Mutations in an antibody Fv against a DUF2249 domain-containing protein

The target was a DUF2249 domain-containing protein from Rhodanobacteraceae, possibly one domain of a longer chain. The modelled site spanned helices and adjoining loops, mixing hydrophobic side chains, charged residues and accessible backbone.

Target sequence: MQAKPFPPRRADDAVLPELDLRWLPSPEPMLRALAAADALLPGQAVQVLTPLMPAPLLDALESRGLRATAFALPTGGARVLIRCPDGDDAASA

Starting Fv: VH: QVQLVQSGAEVKKPGSSVKVSCKASGYTFNSYGISWVRQAPGQGLEWIGGIIIIYGKTNYNAKFQGRVTITVDKSTTTAYMELSSLRSEDTAVYFCARLRRDGLPSGMDVWGQGTTVTVSS VL: DIQMTQSPSSLSASVGDRVTITCKASQSIYGLLAWYQQKPGKAPKFLIYAASTLHSGVPDRFSGSGSGTDFTLTISSLQPEDFATYFCQQTLLKPVTFGQGTKLEIK

Co-folded model of the target and the binder:
Amino acid sequence: MQAKPFPPRRADDAVLPELDLRWLPSPEPMLRALAAADALLPGQAVQVLTPLMPAPLLDALESRGLRATAFALPTGGARVLIRCPDGDDAASA
Amino acid sequence: QVQLVQSGAEVKKPGSSVKVSCKASGYTFNSYGISWVRQAPGQGLEWIGGIIIIYGKTNYNAKFQGRVTITVDKSTTTAYMELSSLRSEDTAVYFCARLRRDGLPSGMDVWGQGTTVTVSS
Amino acid sequence: DIQMTQSPSSLSASVGDRVTITCKASQSIYGLLAWYQQKPGKAPKFLIYAASTLHSGVPDRFSGSGSGTDFTLTISSLQPEDFATYFCQQTLLKPVTFGQGTKLEIK
């Protein structure tokens, strides 16, 4: 596991939507995380809290062209920051 | 309106290559993926490969690995699929399709009209 | 790779019938399944995603259900325009895989 530490603070006090999935039985954490991710518009992001380190979820998010970073939680599980790339951020630069 | 328009029908000899184009319009091209799917006469759907355009990441069906190349031209919002070393078994209709984003997890929500490729001697 | 198996391979039915087509995944895909309708000479048409959510413009006589490995597509009252081949697709992971198709024919 190499989940990144939780970010120390949010820039600009923007509040990202957060979905706590840690208490849901399988398969609900996977399904709800992907549903929230799939609802993202370009440039939007969401955080999900998962009961375990989420390798299958990260693979599924990559298959969708979404960016995801997992941060280990002290109590077990992970915080997963999921971002839909902006249409302009792939500017051929 | 979201649209994928493919290049016209091709007749090819065994051993040659074909390059099919897929012009996208009506949406932000970089925000979606493009997949290529073929259908032989009277058969089901077979995934060839796809590209996650924003990252330039291609994935191919192992059946076609080494014979297929998927590329994009972001300036013209056009995807291409090139299949080499053609055989008669490659005769099919070739579709491009957009990976659906609205309401994901989803499938391929917009399809091109198809390009018939016929491989014969 | 995730293999998708549809049944039946073909089906004969009359206008007004209730029709059920099944799709089975070789491993759990949770609820990440799409259904497509294809008429001869045409590109597939997107019907259902996430197992049960109808795509925009799809008549409500179509419904989908299932989770895990077992999924169904139901047409509650078959119409003449519904005679087609239906495909399922798992939307969990690449490589992308489809069921082999179910041809729905007029009786």
């Amino acid at each position: 596991m190499q989940a990144k530490p939780f970010p120390p603070r949010r820039a600009d006090d923007a509040v990202l939507p957060e979905l706590d999935l840690r208490w849901l039985p399988s398969p609900e954490p996977m399904l709800r995380a992907l549903a929230a991710a799939d609802a993202l518009l370009p440039g939007q992001a969401v955080q999900v809290l998962t009961p375990l380190m989420p390798a299958p979820l990260l693979d599924a998010l990559e298959s969708r062209g979404l960016r995801a970073t997992a941060f280990a939680l002290p109590t077990g599980g992970a915080r997963v920051l999921i971002r839909c790339p902006d249409g302009d951020d792939a500017a051929s630069a | 309106q979201v649209q994928l328009v493919q290049s016209g029908a091709e007749v090819k000899k065994p051993g040659s290559s074909v390059k099919v184009s897929c012009k996208a319009s009506g949406y932000t091209f970089n925000s979606y993926g493009i997949s290529w799917v073929r259908q032989a006469p009277g058969q089901g759907l077979e995934w060839i490969g796809g590209i996650i355009i924003i990252y330039g990441k291609t994935n191919y069906n192992a059946k076609f690995q080494g014979r297929v190349t998927i590329t994009v031209d972001k300036s013209t919002t056009t995807a291409y699929m090139e299949l080499s070393s053609l055989r008669s078994e490659d005769t099919a209709v070739y579709f491009c399709a957009r990976l659906r984003r609205d309401g994901l997890p989803s499938g391929m929500d917009v399809w091109g009209q198809g390009t018939t490729v016929t491989v014969s001697s | 790779d995730i293999q998708m198996t549809q049944s039946p391979s073909s089906l004969s039915a009359s206008v007004g019938d209730r029709v059920t087509i099944t799709c089975k995944a070789s491993q759990s895909i949770y609820g990440l399944l799409a259904w497509y309708q294809q008429k001869p000479g045409k590109a597939p048409k997107f019907l259902i995603y996430a197992a049960s959510t109808l795509h925009s413009g799809v008549p409500d006589r179509f419904s989908g259900s299932g989770s895990g490995t077992d999924f169904t597509l139901t047409i509650s009252s078959l119409q003449p325009e519904d005679f087609a081949t239906y495909f399922c697709q798992q939307t969990l992971l690449k490589p992308v895989t489809f069921g082999q198709g179910t041809k729905l024919e007029i009786k």

All structures and outcomes here were computed, and none was checked by experiment. Numbering runs sequentially along each chain, without an antibody scheme, and binder residues are marked heavy or light.

In the starting model, heavy CDR-H2 lay by target Glu62 and Gly65, and CDR-H3 by target Leu34, Asp38 and Leu40. Light CDR-L1 covered target Pro27, Met30 and Leu34, while CDR-L3 formed hydrogen bonds with target Ser63 and Arg64. Each candidate was compared with the parent sequence, meaning the best design up to that point.

The first candidate combined heavy Leu104Val and Ser106Ile with light Leu93Lys, and predicted affinity fell. In CDR-H3, heavy Leu104 had rested against target Asp38, while heavy Ser106 had no stable partner. Light Leu93 had lain on target Asp59 and Ala60. A lysine near that aspartate was chemically plausible, but the complex could not be modelled reliably.

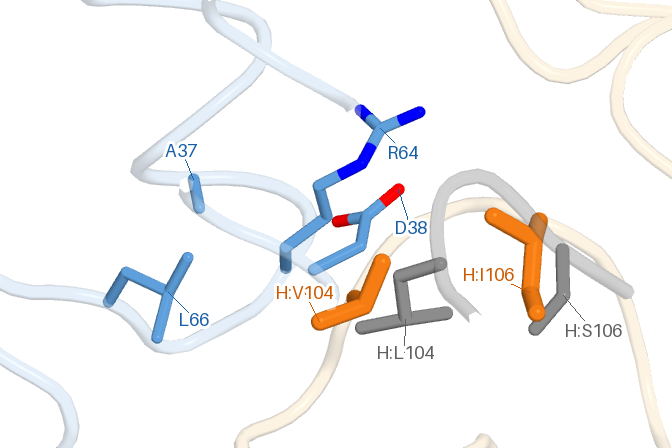
Heavy Leu104Val and Ser106Ile overlaid near target Ala37, Asp38, Arg64 and Leu66, with old side chains gray, new ones orange and target residues blue. These views use one predicted model apiece and draw its polar contacts as dashes; the description keeps to bonds found in a majority of the models.

Heavy Ser31Asp with heavy Lys57Ser gave a predicted loss. Heavy Ser31 in CDR-H1 had made no consistent contact, whereas heavy Lys57 in CDR-H2 had formed a salt bridge with target Glu62. Serine cannot supply that charge, a possible explanation, although no dependable structure emerged.

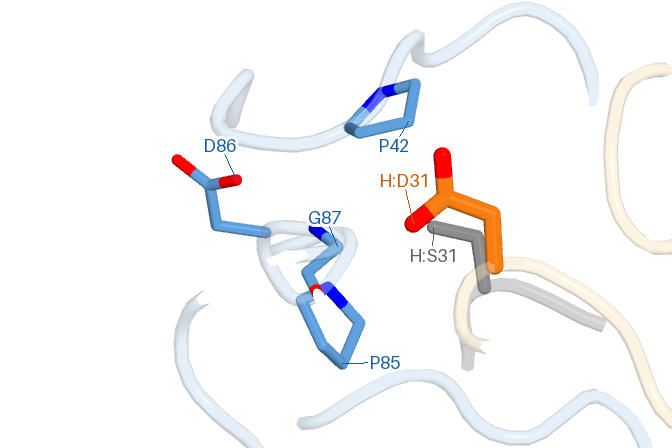
Heavy Ser31Asp overlaid near target Pro42, Pro85 and Asp86.

A candidate carrying heavy Leu104Tyr and light Leu92Ser underperformed in silico. Its placement was uncertain, but the larger ring may have fitted poorly beside target Asp38. Light Leu92 had bonded to target Arg64 through its backbone, which serine retains, so any effect on that bond was presumably indirect.

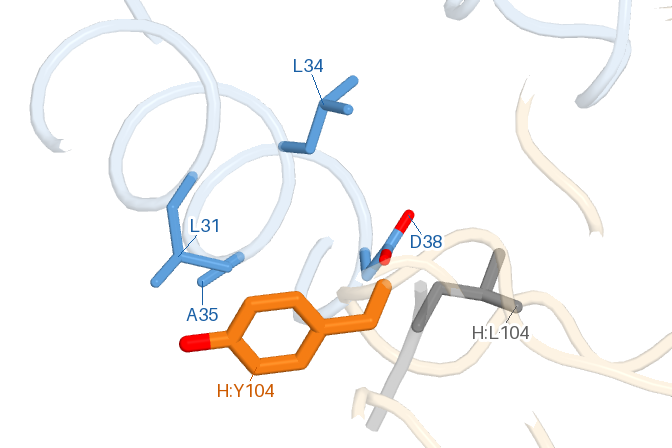
Heavy Leu104Tyr overlaid near target Leu31, Leu34, Ala35 and Asp38.

With heavy Ser31Asn, Arg101Pro and Gly103Leu, predicted affinity stayed about level. The Fv adopted a different pose. In CDR-H3, heavy Arg101 had hydrogen-bonded to the backbone of target Leu40, while the proline only grazed target Gln2 and Ala35. Heavy Asn31 brushed target Ala3, and heavy position 103 traded a faint contact with target Asp38 for one with target Leu31. The parent sequence was kept.

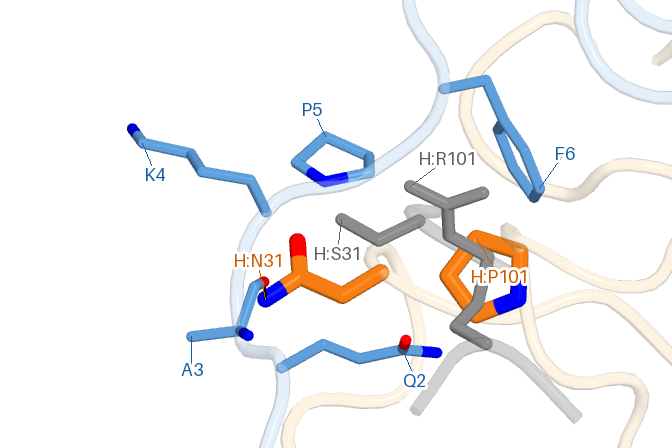
Heavy Arg101Pro and Ser31Asn overlaid near target Gln2 through Phe6.

Heavy Leu104Lys and light Gly31Met left predicted affinity essentially unchanged. The lysine only skimmed target Asp38, forming no salt bridge, while the methionine in CDR-L1 turned a marginal contact with target Leu31 into hydrophobic packing. Hydrogen bonds also appeared between heavy Tyr55 and target Arg67, and between the backbones of heavy Gly103 and target Asp38. These gains may have offset the lost leucine packing. Neither mutation was carried forward.

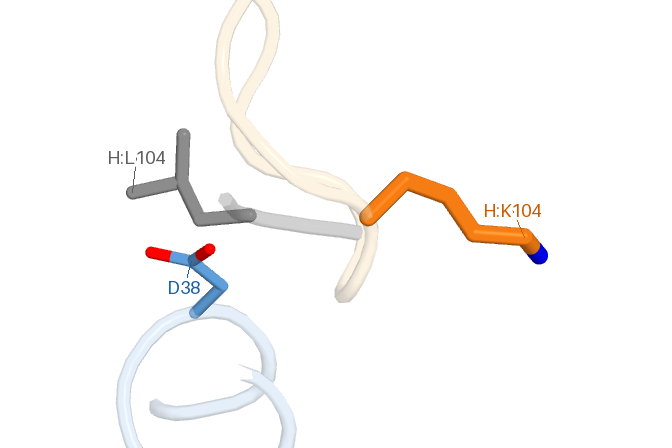
Heavy Leu104Lys beside target Asp38.

After heavy Asn30Leu and Ile52Tyr were combined with light Thr91Glu, predicted affinity decreased. Heavy Asn30 had lacked a regular partner, heavy Ile52 had just reached target Gly65, and the light Thr91 backbone had bonded to target Arg64. Added bulk or charge could have disturbed this region, but there was no trustworthy pose to check.

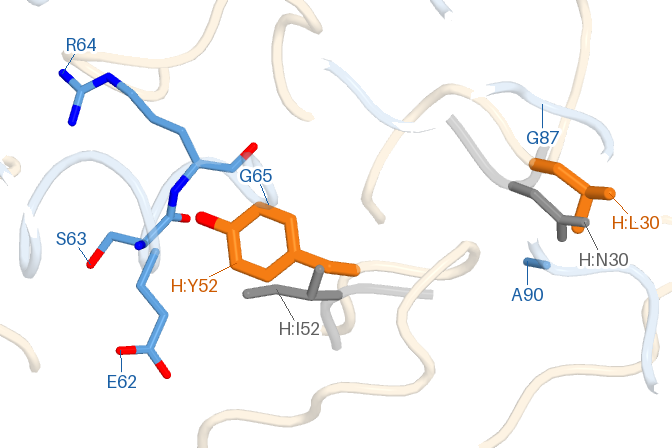
Heavy Ile52Tyr and Asn30Leu overlaid near target Glu62 through Gly65, Gly87 and Ala90.

Heavy Tyr55Leu and Lys57Tyr, together with light Tyr30Lys, produced a predicted loss and no reliable complex. The candidate gave up the ring on target Gly65, the charge paired with target Glu62, and the ring covering target Pro27 and Met30. Any of these could have mattered.

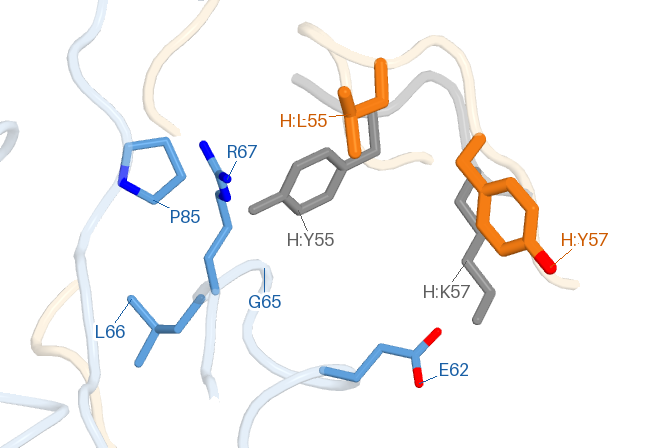
Heavy Tyr55Leu and Lys57Tyr overlaid near target Glu62, Gly65 and Arg67.

The combination of heavy Gly103Pro with light Tyr30Lys and Thr91Ser underperformed in silico, and its pose was unresolved. Lysine was probably a poor substitute for an aromatic ring on nonpolar target Pro27 and Met30. Proline may also have constrained CDR-H3 near target Asp38, and serine may have loosened the CDR-L3 backbone that met target Arg64.

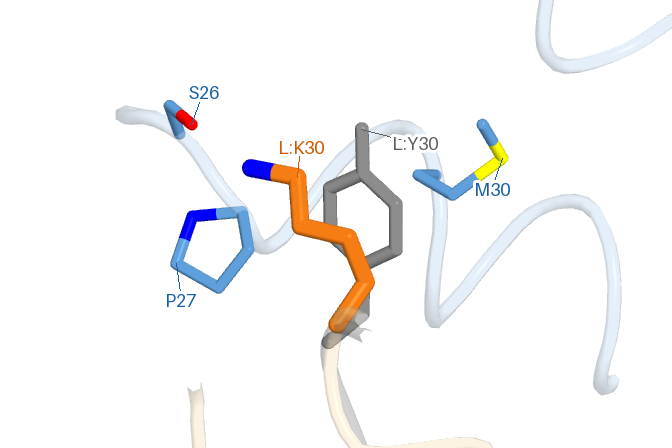
Light Tyr30Lys overlaid near target Ser26, Pro27 and Met30.

For heavy Ser31Asn, Tyr55Phe and Gly103Leu, predicted affinity fell. Phenylalanine kept the ring that had lain on target Gly65 and removed only its hydroxyl, and the other two mutations had appeared in a neutral candidate. With no credible new pose, the contacts did not explain the result.

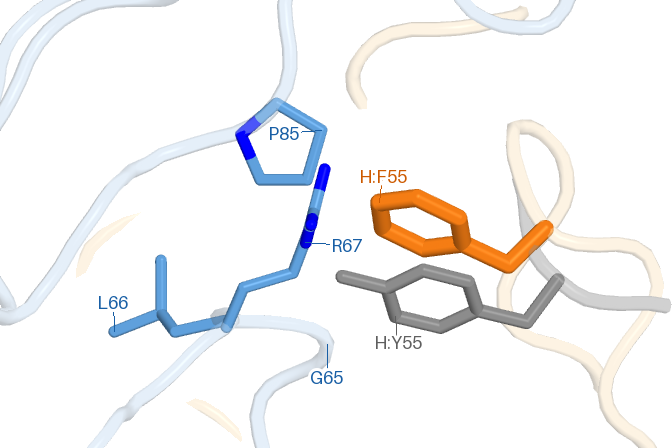
Heavy Tyr55Phe overlaid near target Gly65, Leu66, Arg67 and Pro85.

Heavy Asn30Phe and Leu104Tyr plus light Leu92Asp lowered predicted affinity. The phenylalanine replaced a residue with no settled contact, and the tyrosine added bulk where leucine had met target Asp38. Aspartate might have attracted target Arg64, but it sacrificed hydrophobic surface, and the Fv could not be placed with confidence.

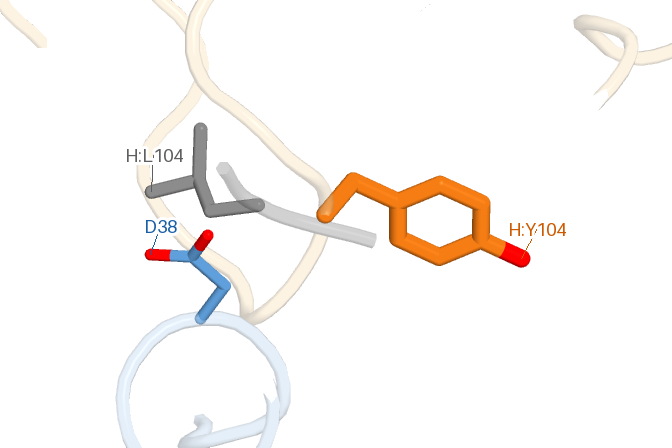
Heavy Leu104Tyr overlaid beside target Asp38.

With heavy Ile52Val, Lys57Arg and Pro105Gly, predicted affinity decreased and the binding geometry was left uncertain. Valine shortened a side chain near target Gly65, and arginine preserved the charge that had faced target Glu62. Glycine removed the proline ring from target Leu34 and may have made CDR-H3 too flexible.

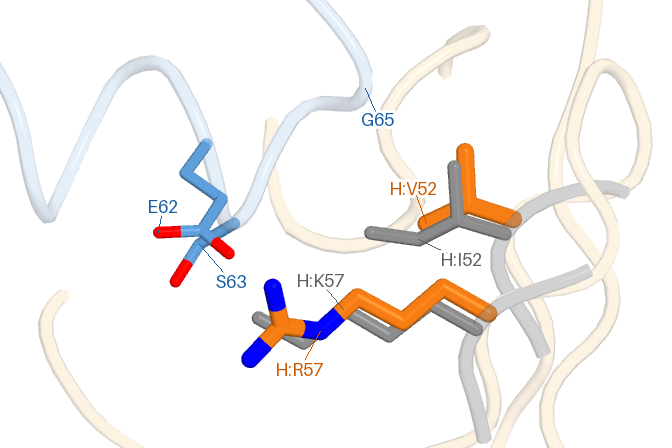
Heavy Lys57Arg and Ile52Val overlaid near target Glu62, Ser63 and Gly65.

Heavy Ile54Trp and Pro105Trp brought a large predicted gain. In CDR-H2, heavy Ile54 had only grazed target Pro85, Asp86 and Ala90, whereas the broad indole settled against target Pro42 and Cys84. Heavy position 105 exchanged packing against target Leu34 for a slight touch on target Asp38. The new nonpolar contact may have helped, but neither mutation was tested alone. This candidate became the parent sequence.

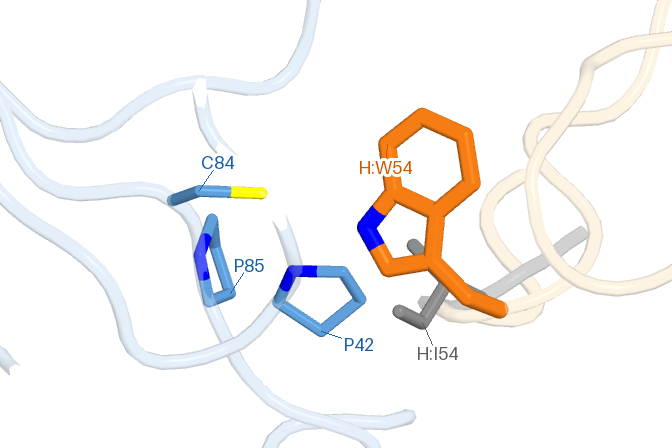
Heavy Ile54Trp overlaid near target Pro42, Cys84 and Pro85.

When heavy Leu104Phe was joined by light Leu92Val and Leu93Gln, predicted affinity fell sharply. In the parent sequence these leucines had met target Ala35, target Arg64 (by a backbone hydrogen bond), and target Asp59 and Ala60, respectively. Altered side-chain shapes may have upset the fit of both CDR3 loops, though no dependable model showed how.

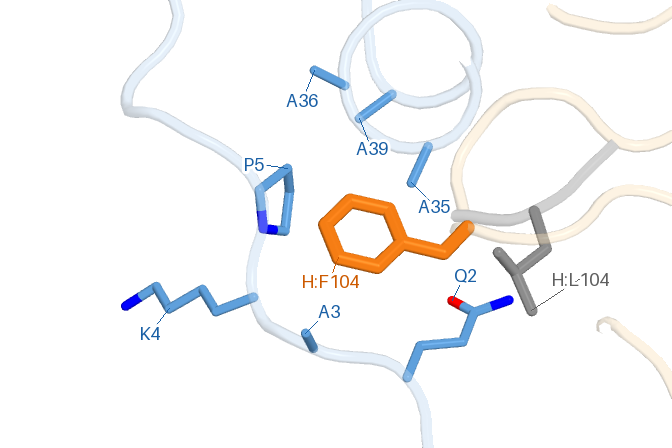
Heavy Leu104Phe with target Gln2 through Pro5, Ala35, Ala36 and Ala39.

Heavy Tyr55Lys and Gly103Tyr with light Gly31Gln caused a large predicted loss and gave no convincing pose. Heavy Tyr55 had by then been hydrogen-bonding to target Arg67 and resting on target Pro85 and Ala90, so lysine could have faced a like charge. Both glycines had sat near the helix bearing target Leu31, Ala35 and Asp38, but crowding was an uncertain explanation because both had been enlarged in neutral candidates.

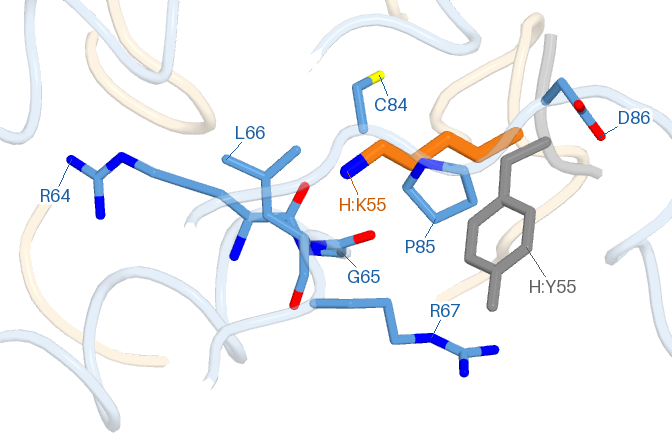
Heavy Tyr55Lys overlaid near target Arg64 through Arg67 and Pro85.

A candidate with heavy Tyr55Arg and light Lys94Leu and Pro95Leu outperformed the parent sequence in silico. The pose shifted. In place of the tyrosine's contacts around target Arg67, the arginine hydrogen-bonded to the backbones of target Ala37 and Arg64 and lay along target Gly65 and Leu66. Its guanidinium group can bridge several carbonyls, which may have suited this spot.

In CDR-L3, light Leu94 kept its backbone's bond to target Ser63, lost the lysine's additional bond, and extended its packing to target Arg64. Light Leu95 just reached target Ser63, where proline had made no stable contact. Heavy Ile52, Lys57 and Asn59 gained contacts with target Arg64, Gly65 and Ser63, respectively, while heavy Trp54 left target Pro42 and heavy Arg101 lost its bond to target Leu40. All three mutations were carried forward.

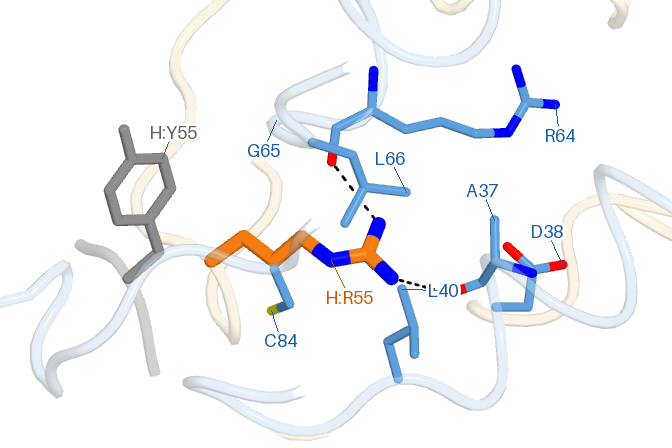
Heavy Tyr55Arg with target Ala37, Arg64, Gly65 and Leu66.

With heavy Trp54Ile and Arg101Gly and light Leu93Ser, predicted affinity rose. Heavy Trp54 no longer had a steady partner, and the restored isoleucine brushed target Pro42 and Asp88. Glycine removed only faint contacts around target Leu40. Light Ser93 gave up packing on target Asp59 and Ala60 and lightly touched target Ser63 and Arg64.

Elsewhere, heavy Trp105 gained a hydrogen bond to target Asp38 as heavy Gly103 lost one, and heavy Asp102 no longer sat close to that like charge. Heavy Leu104 exchanged target Leu31 for Leu34, and heavy Lys57 settled against target Ser63. The smaller side chains may together have let the loops seat better. This became the parent sequence.

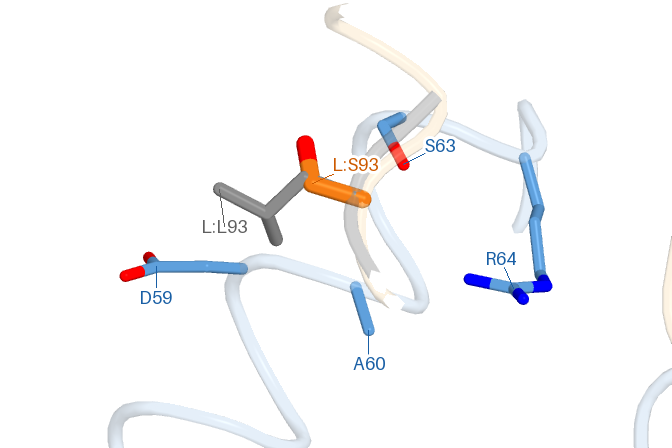
Light Leu93Ser with target Asp59, Ala60, Ser63 and Arg64.

Heavy Ile53His with light Thr91Gln and Leu92Asp decreased predicted affinity steeply. Heavy Ile53 had made no lasting contact, but both light residues had bonded to target Arg64 through their backbones, and light Leu92 had also nestled against target Met30 and Ala60. A carboxylate probably suited that nonpolar patch poorly, although no reliable structure was obtained.

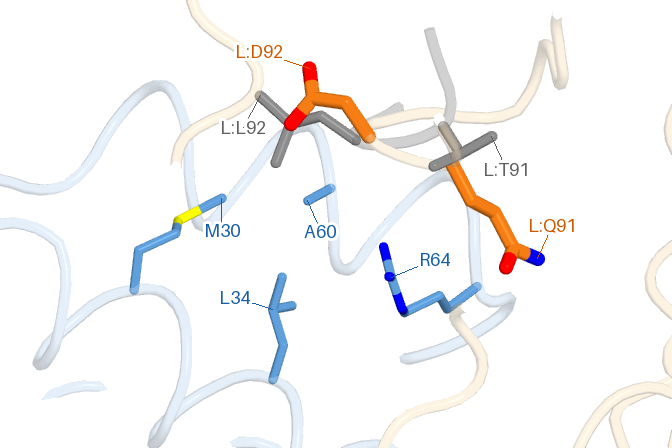
Light Leu92Asp and Thr91Gln with target Met30, Leu34, Ala60 and Arg64.

The best design overall carried heavy Tyr55Arg, Arg101Gly and Pro105Trp and light Leu93Ser, Lys94Leu and Pro95Leu, with heavy position 54 back at isoleucine. It far outperformed the starting Fv in silico, and its interface was modelled with confidence.

Final Fv: VH: QVQLVQSGAEVKKPGSSVKVSCKASGYTFNSYGISWVRQAPGQGLEWIGGIIIIRGKTNYNAKFQGRVTITVDKSTTTAYMELSSLRSEDTAVYFCARLRGDGLWSGMDVWGQGTTVTVSS VL: DIQMTQSPSSLSASVGDRVTITCKASQSIYGLLAWYQQKPGKAPKFLIYAASTLHSGVPDRFSGSGSGTDFTLTISSLQPEDFATYFCQQTLSLLVTFGQGTKLEIK

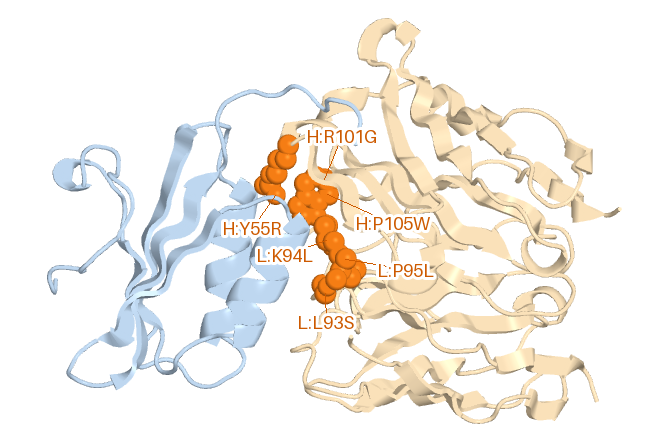
The final complex, with the target pale blue, the binder pale orange and side chains that differ from the start as orange spheres.

The predictions favored an interface centred on target Ser63 and Arg64. Target Arg64 made hydrogen bonds with the backbones of heavy Leu104 and light Thr91 and Leu92, and was flanked by hydrophobic heavy Ile52, heavy Trp105 and light Leu94. Hydrogen-bond donors suited the surroundings: heavy Arg55 and Asn59 for the target backbone, and heavy Trp105 for target Asp38. The long side chain of heavy Lys57 lay over target Ser63 and Gly65. On the target's nonpolar face, the models favored aromatic light Tyr30 against Pro27 and Met30, and leucines at light 32, light 92 and heavy 104 against target Leu31, Met30 and Leu34, respectively.

The predictions disfavored candidates with a charge at light 30 or 92, an aromatic ring or valine at heavy 104, leucine, phenylalanine or lysine at heavy 55, or any tested replacement of heavy Lys57 or light Thr91 or Leu92. Because mutations always came in groups, these preferences remain inferences. They also appeared to depend on the pose, since tryptophan at heavy 54 entered with one predicted gain and left with another.